Fitting a minibinder to the helices and tail of a nucleoid-associated protein

The target was the nucleoid-associated protein GX546_01680 from an Acholeplasmataceae bacterium, and its site posed a problem of mixed chemistry. Greasy methionines lay among polar glutamines on its helices, charged residues stood nearby, and the chain ended in a tail of glycine and phenylalanine. A 63-residue binder had to cover nonpolar surface without stranding the polar groups beside it. All structures and binding outcomes here were computed, and none was measured.

Target sequence: MNRDMIKKLQKLQKEMQEAQEKIELTEFIGRASGCEVVMQGNRRLLDVTITKELLEDVEILEEVIIVAVNDALNQIDDTTEKVMGKYASMGGFGF

Starting binder sequence: QPFSDEELAIIRFSARYAFYVNRKRPSDDLIDRAAERVARANGLDVEEVRRALREAFEKLRRQ

Structure prediction before any mutation:
Amino acid sequence: MNRDMIKKLQKLQKEMQEAQEKIELTEFIGRASGCEVVMQGNRRLLDVTITKELLEDVEILEEVIIVAVNDALNQIDDTTEKVMGKYASMGGFGF
Amino acid sequence: QPFSDEELAIIRFSARYAFYVNRKRPSDDLIDRAAERVARANGLDVEEVRRALREAFEKLRRQ
């Protein structure tokens, strides 16, 4: 009886782990005016590209880097919530 | 009072979900609400579930 529920939960946990691994390997591009960052889903920055115009004002450059990085981080968070949504109710976080 | 194998499986699943969705440590409010829902659905003591859920989460963090 209880073996069926445990097997179901183990299968769902494996699916969740596999989904997380796929997210961690996915690249997300964060953008702000004149700045793009490439971030992997494990939150490692892989690349930063900045237009020459931003080099003229360090305060603006600093701001757009922060915005672009946070944009990539928000995309990772949003993707994780979307992908993991089907597991939420079984975990006590859902619907 | 020890949890059954099924109850532990549910608690561990909940902790892993929280670990993936809340990369940072989940807020106490989120843990409390999850513990209440899991405990209510399974007829368990909320405080015992909350402790077990937090312990399972911390174990995942140490990995």

The binder's first helix lay across the site, with F13, Y17 and Y20 all touching the target's M16, while its second helix approached the tail. A script chose the changes, written here in binder numbering. Each variant was built on and compared with the reference, the best design up to that point, which was initially the starting binder.

Predicted binding by the I10V, R37A variant resembled that of the reference. On the first helix, valine kept the isoleucine's contact with the target's L9 despite being a carbon shorter. On the second, alanine only grazed the target's G92, where arginine had rested. Neither contact seemed to need the larger side chain.

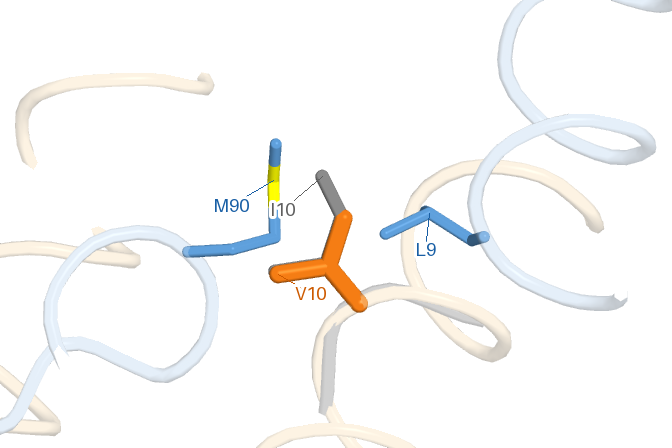
I10V beside the target's L9 and M90, with the old side chain in gray, the new one in orange and target residues in blue. Only one of the repeated predictions is pictured each time, with dashes for its possible hydrogen bonds; the text follows the consensus of the predictions, so the two can differ.

The binder with R16E and R37H was a comparable predicted hit to the reference. R16, on the first helix, had lain against the target's Q13, M16 and Q17. Glutamate left the methionine but hydrogen-bonded to both glutamines, and histidine at 37 stayed on the target's G92. The new bonds may only have repaid the lost packing and the cost of taking a carboxylate out of water.

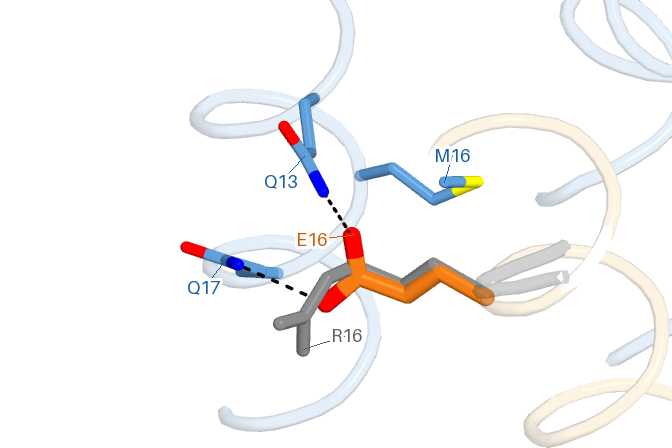
R16E with the target's Q13, M16 and Q17.

The effect of A9L with V38A was to reduce predicted engagement. The binder's A9 had been just within reach of the target's I6 and L9, and its V38, on the second helix, had skimmed the target's G91 and G92. The variant could not be placed reliably, so crowding by the leucine and loss of support from the valine both remained guesses.

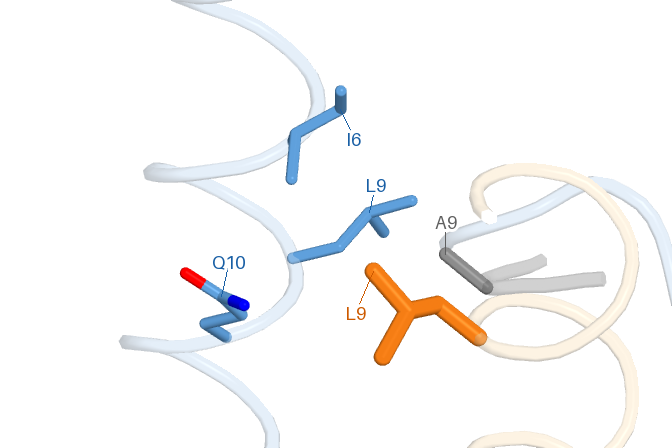
A9L with the target's I6, L9 and Q10.

R37E alone rendered the binder neither more nor less potent in the prediction. Glutamate made only glancing contact with the target's G92. That the charge could be reversed without consequence suggested that the arginine's charge contributed little opposite this uncharged tail.

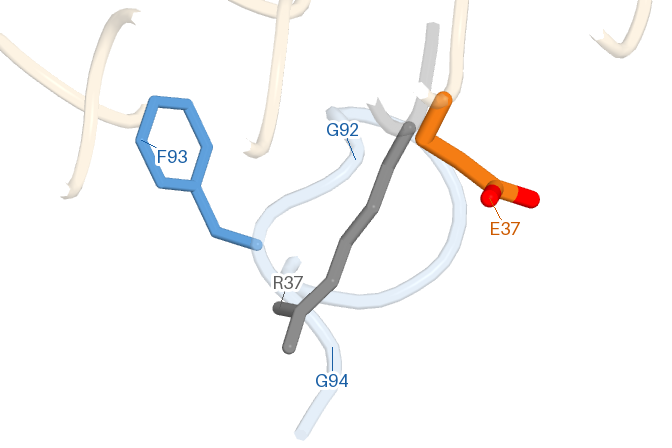
R37E with the target's G92, F93 and G94.

What Y17R with L30I produced was weaker predicted binding. The binder's Y17 had sat among the target's M16, M84, Y87, A88 and F93, whereas its L30, on the second helix, scarcely reached that F93. No dependable pose emerged. A charge in such nonpolar surroundings was the likelier culprit, though the two changes were not separated.

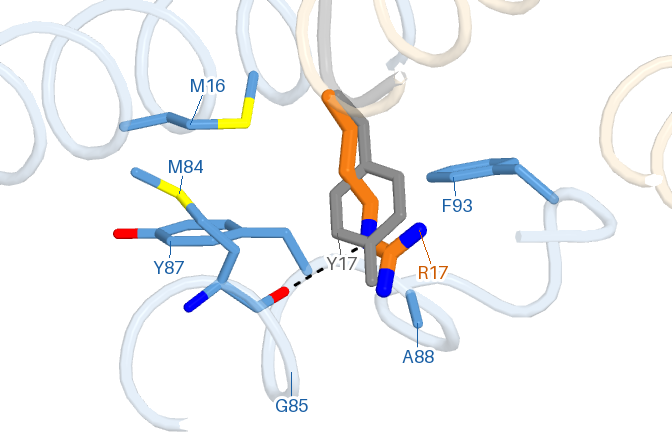
Y17R with the target's M16, M84, G85, Y87, A88 and F93.

As a result of F13L and R23I, predicted affinity decreased. The binder's F13 had spread over a patch that included the target's L9, L12, M16, Y87 and M90, and its R23, in the loop between the helices, had lain against the like-charged target residue R43. The variant's position on the target was uncertain, leaving no contacts from which to assign blame.

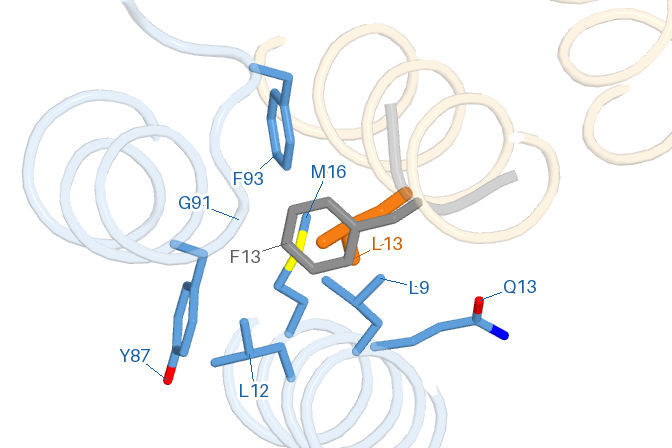
F13L with the target's L9, L12, Q13, M16, Y87, G91 and F93.

Modelled binding by the Y20L, R37A variant was about level with the reference. Leucine at 20, late in the first helix, kept the tyrosine's contacts with the target's M16 and Q20 but gave up its Q17 and M84. Alanine at 37 again hardly met the tail. A smaller hydrophobic side chain apparently did enough at 20.

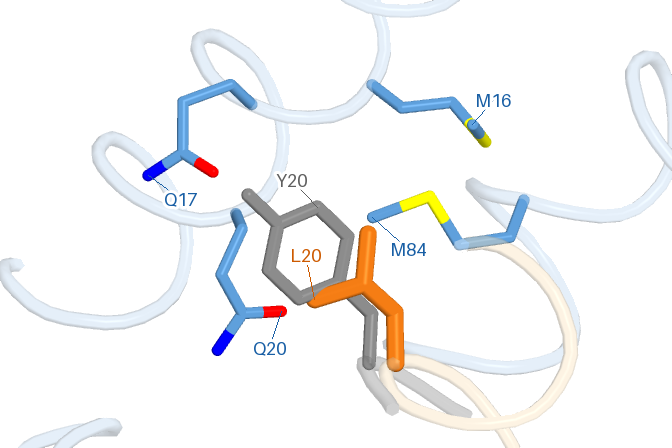
Y20L with the target's M16, Q17, Q20 and M84.

With R12N and F13V, the binder was a weaker predicted hit than the reference. Its R12 had only brushed the target's Q13, while its F13 had covered the broad patch just described. No convincing complex was obtained. Asparagine is a poor helix former and valine covers less surface than phenylalanine, but neither effect was isolated.

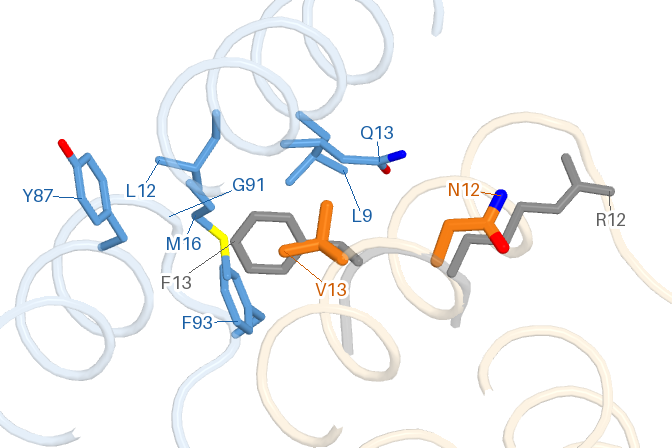
F13V and R12N with the target's L9, L12, Q13, M16, Y87, G91 and F93.

Under R16Q with R37H, predicted engagement improved. Glutamine at 16 hydrogen-bonded to both the side chain and the backbone of the target's Q13, and kept the arginine's contact with the target's M16. Histidine at 37 bonded to the backbone of the target's G92 and reached its F95. This variant differed from the R16E, R37H one only at 16, so in this background glutamine was preferred to glutamate, plausibly because a neutral amide can both donate and accept hydrogen bonds. The histidine's own share was unknown. Both changes were carried into the new reference.

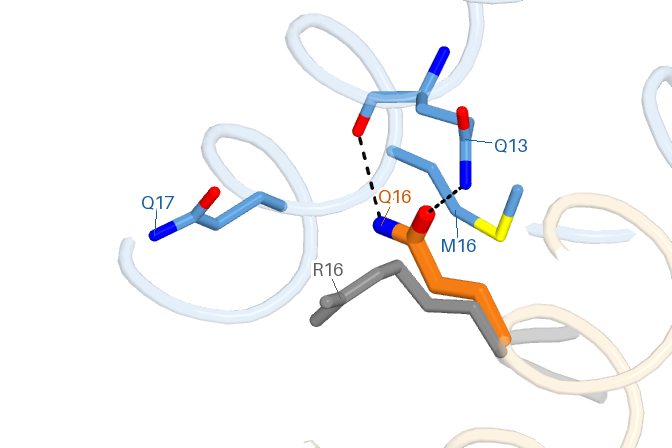
R16Q with the target's Q13, M16 and Q17.

Y17R with V21I rendered the binder far less potent in the prediction. Y17 had occupied its nonpolar hollow, and V21, a helical turn further on, had touched the target's M84. The variant had no trustworthy pose, but arginine at 17 had now accompanied a loss with different partners, which strengthened the case against it.

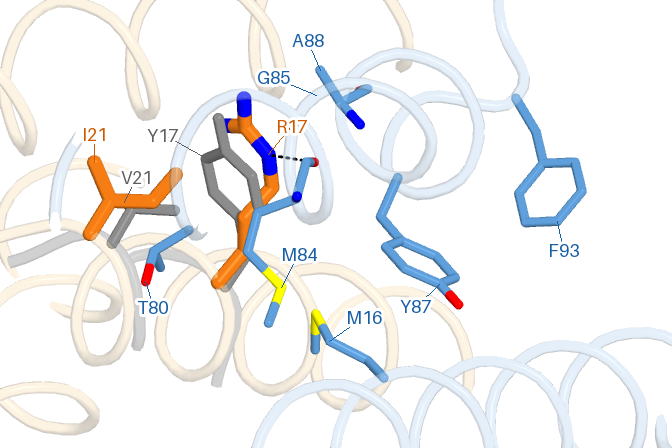
Y17R and V21I with the target's M16, T80, M84, G85, Y87, A88 and F93.

What R23G produced on its own was tighter predicted binding. In the reference, this loop arginine formed a salt bridge with the target's D77 but also pressed against the target's R43. Glycine gave up the bridge and all but withdrew from R43, while the binder's K24 settled against the target's Q20. Relief of repulsion was a possible cause, although the binder's R25 now approached R43 instead. Since isoleucine here had been part of a losing pair, glycine's backbone freedom may have mattered too. R23G joined the reference.

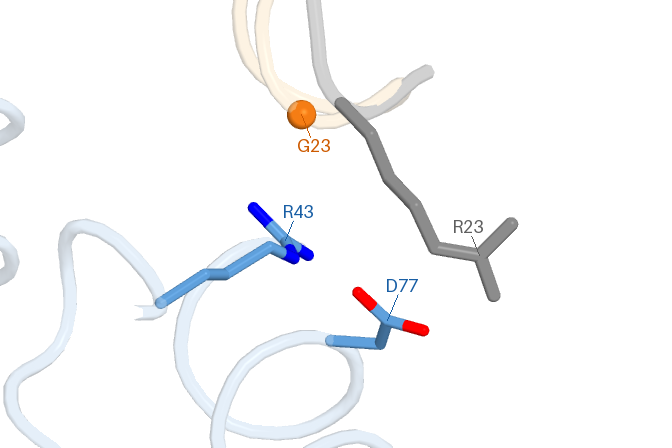
R23G with the target's R43 and D77.

As a result of E6L and F13V, predicted affinity increased. Near the start of the first helix, glutamate had touched the target's M1 and I6; leucine lay against its N2, M5 and I6, a sensible match for a largely greasy surface. Valine at 13 surrendered most of the phenylalanine's patch, touching just the target's Q13 and F93. Contacts with the tail rearranged, as the binder's Y17 gained the target's G94 and its A18 and A34 gained the target's F95. F13V had earlier been in a losing pair, so its effect may have depended on context, or the leucine may have carried it. Both changes entered the reference.

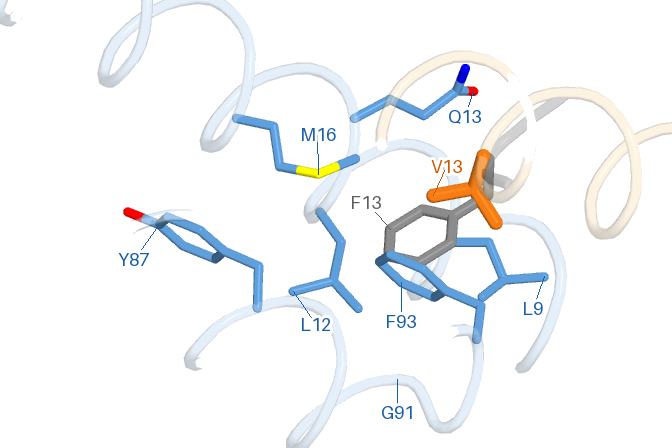
F13V with the target's L9, L12, Q13, M16, Y87, G91 and F93.

Predicted binding by the Y20D variant trailed the reference by a wide margin. The tyrosine had lain across the target's M16, Q17, Q20 and M84. With aspartate the binder shifted, leaving position 20 only faintly in touch with the target's M90, and the binder's Q16 lost its hydrogen bonds. Given that leucine had been tolerated, the trouble was probably a short, charged side chain where nonpolar bulk was needed.

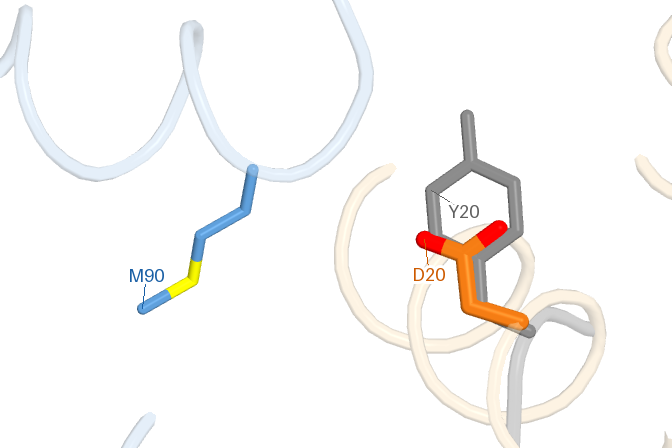
Y20D with the target's M90, the reference binder being superposed on the variant's pose.

The binder with Y17N and H37F was a much weaker predicted hit. Tyrosine at 17 had spanned the target's M84, A88, F93 and G94, but asparagine reached only its M16 and F93. Phenylalanine at 37 met the target's G94, where histidine had met its F95. Position 37 had been forgiving, so suspicion fell mainly on the lost ring at 17.

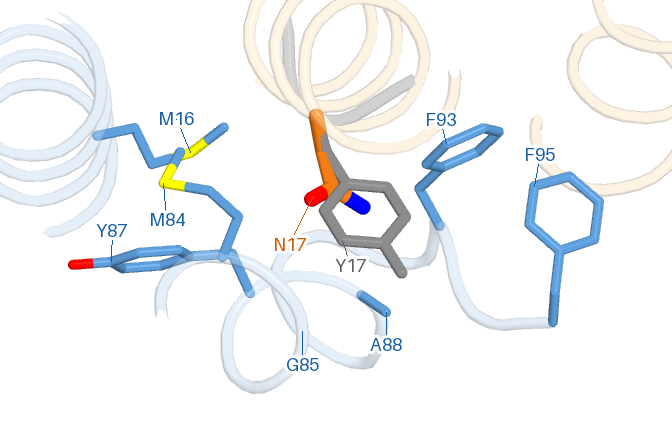
Y17N with the target's M16, M84, G85, Y87, A88, F93 and F95.

With S14M and K24H, predicted engagement fell sharply. On the first helix, methionine leaned on the target's F93 and F95, which serine had hardly reached, while the binder's Y17 and A18 lost their contacts with the tail. In the loop, histidine lost the lysine's salt bridge to the target's E24 and most of its contact with the target's Q20. Either displacing the tail or breaking the ion pair could have done the damage.

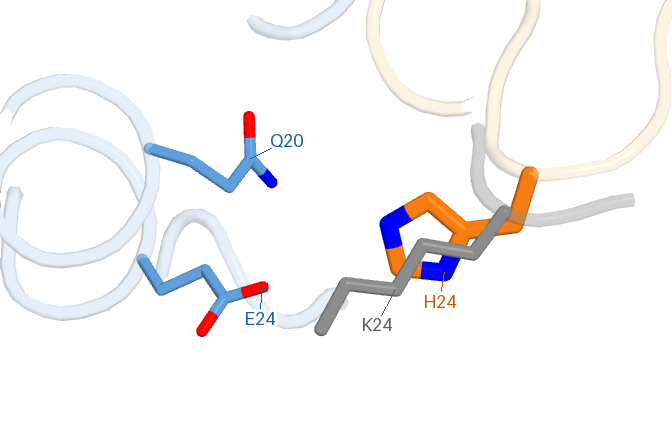
K24H with the target's Q20 and E24.

V13S with V21R left the binder about as potent as the reference in the prediction. Serine kept the valine's contacts with the target's Q13 and F93. Arginine at 21 stayed on the target's M84 and added a salt bridge to its E81, but the binder's Q16 lost a hydrogen bond to the target's Q13. Gains and losses may have cancelled.

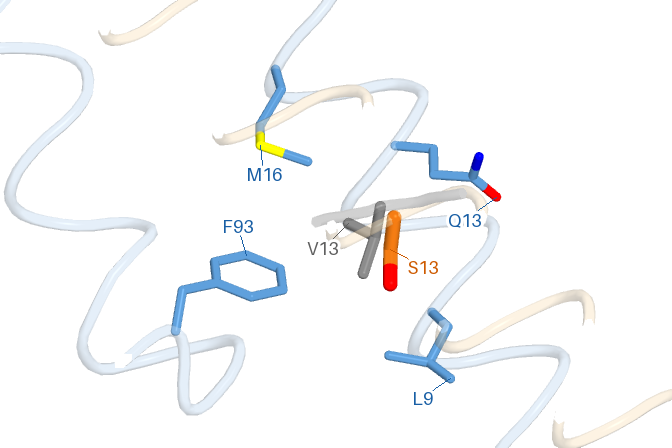
V13S with the target's L9, Q13, M16 and F93.

What R12P with Y17H produced was far weaker predicted binding, with no reliable pose to inspect. The binder's R12 had been marginal to the interface, but proline in mid-helix removes a backbone hydrogen bond and tends to cause a kink. Histidine also offered the target's M84, A88 and F93 a smaller, more polar ring than tyrosine. Either could have sufficed.

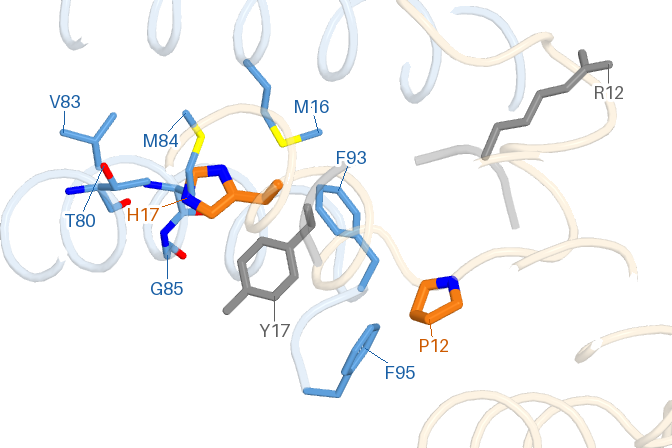
Y17H and R12P with the target's M16, T80, V83, M84, G85, F93 and F95, the variant being superposed on the reference's pose.

As a result of L6F and A9K, modelled affinity decreased. Phenylalanine kept the target's M5 and I6 and exchanged its N2 for its L9. Lysine left the target's I6, lay along its L9 and Q10, and hydrogen-bonded to its Q13. These contacts did not explain the loss, though both variants that enlarged the binder's A9 had fared worse.

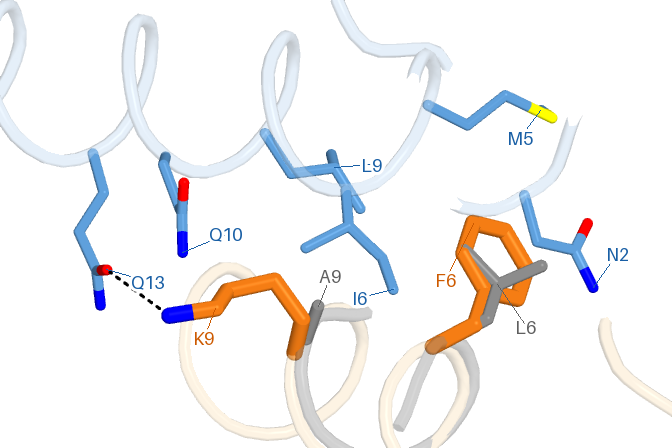
L6F and A9K with the target's N2, M5, I6, L9, Q10 and Q13.

Predicted binding by the Q16F, L30M variant fell far behind the reference. Phenylalanine lay on the target's Q13, M16 and Q17 but could not replace the glutamine's hydrogen bonds, and the binder's Y20 lost the target's M16, Q17 and M84. Methionine at 30 gained contact with the target's F95. The ring at 16 probably cost both polar pairing and its neighbor's packing, though it was not tested alone.

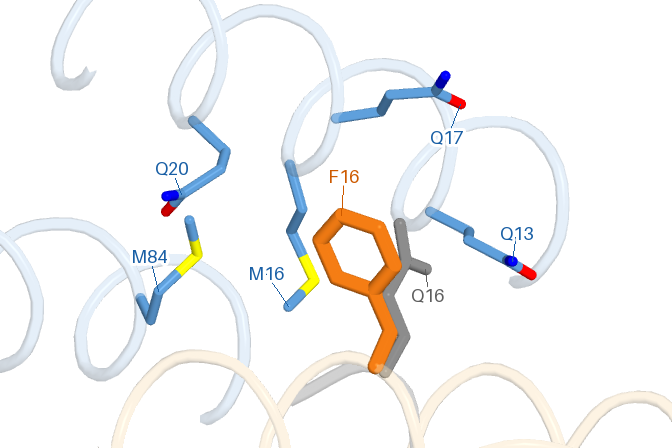
Q16F with the target's Q13, M16, Q17, Q20 and M84.

The best design overall thus carried E6L, F13V, R16Q, R23G and R37H. It was predicted to bind far better than the starting binder, and its interface was modelled with confidence.

Final binder sequence: QPFSDLELAIIRVSAQYAFYVNGKRPSDDLIDRAAEHVARANGLDVEEVRRALREAFEKLRRQ

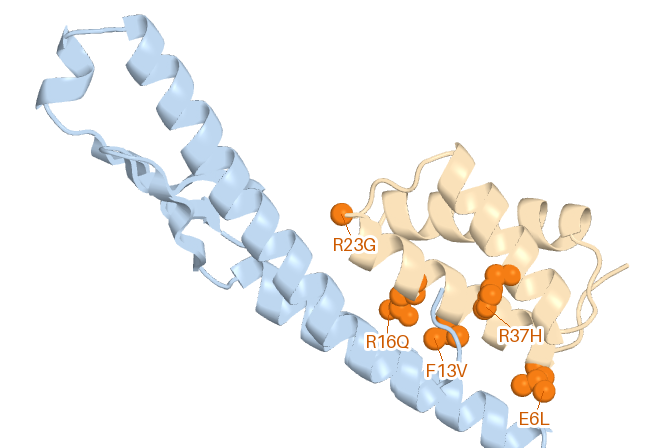
The final complex, with the target in pale blue, the binder in pale orange and side chains that differ from the start as orange spheres.

For this target, the predictions favored an interface centered on binder positions 16, 17 and 20. They preferred glutamine at 16, hydrogen-bonded to the target's Q13; tyrosine at 17, against its M84, A88 and F93; and tyrosine, or perhaps leucine, at 20, over its M16 and Q20. Around these, the favored binder had leucine at 6 on the target's M5 and I6, glycine at 23 near its R43, and lysine at 24 paired with its E24. Positions 9 and 14 stayed small, 13 could be small in the later designs, and 37 accepted varied chemistry, with histidine joining the binder's A18 and A34 around the target's F95.

The predictions argued most directly against aspartate at 20. On the evidence of paired changes, they also disfavored charged or smaller polar residues at 17, an aromatic ring at 16, bulk at 9 or 14, loss of the lysine at 24, and proline within the first helix.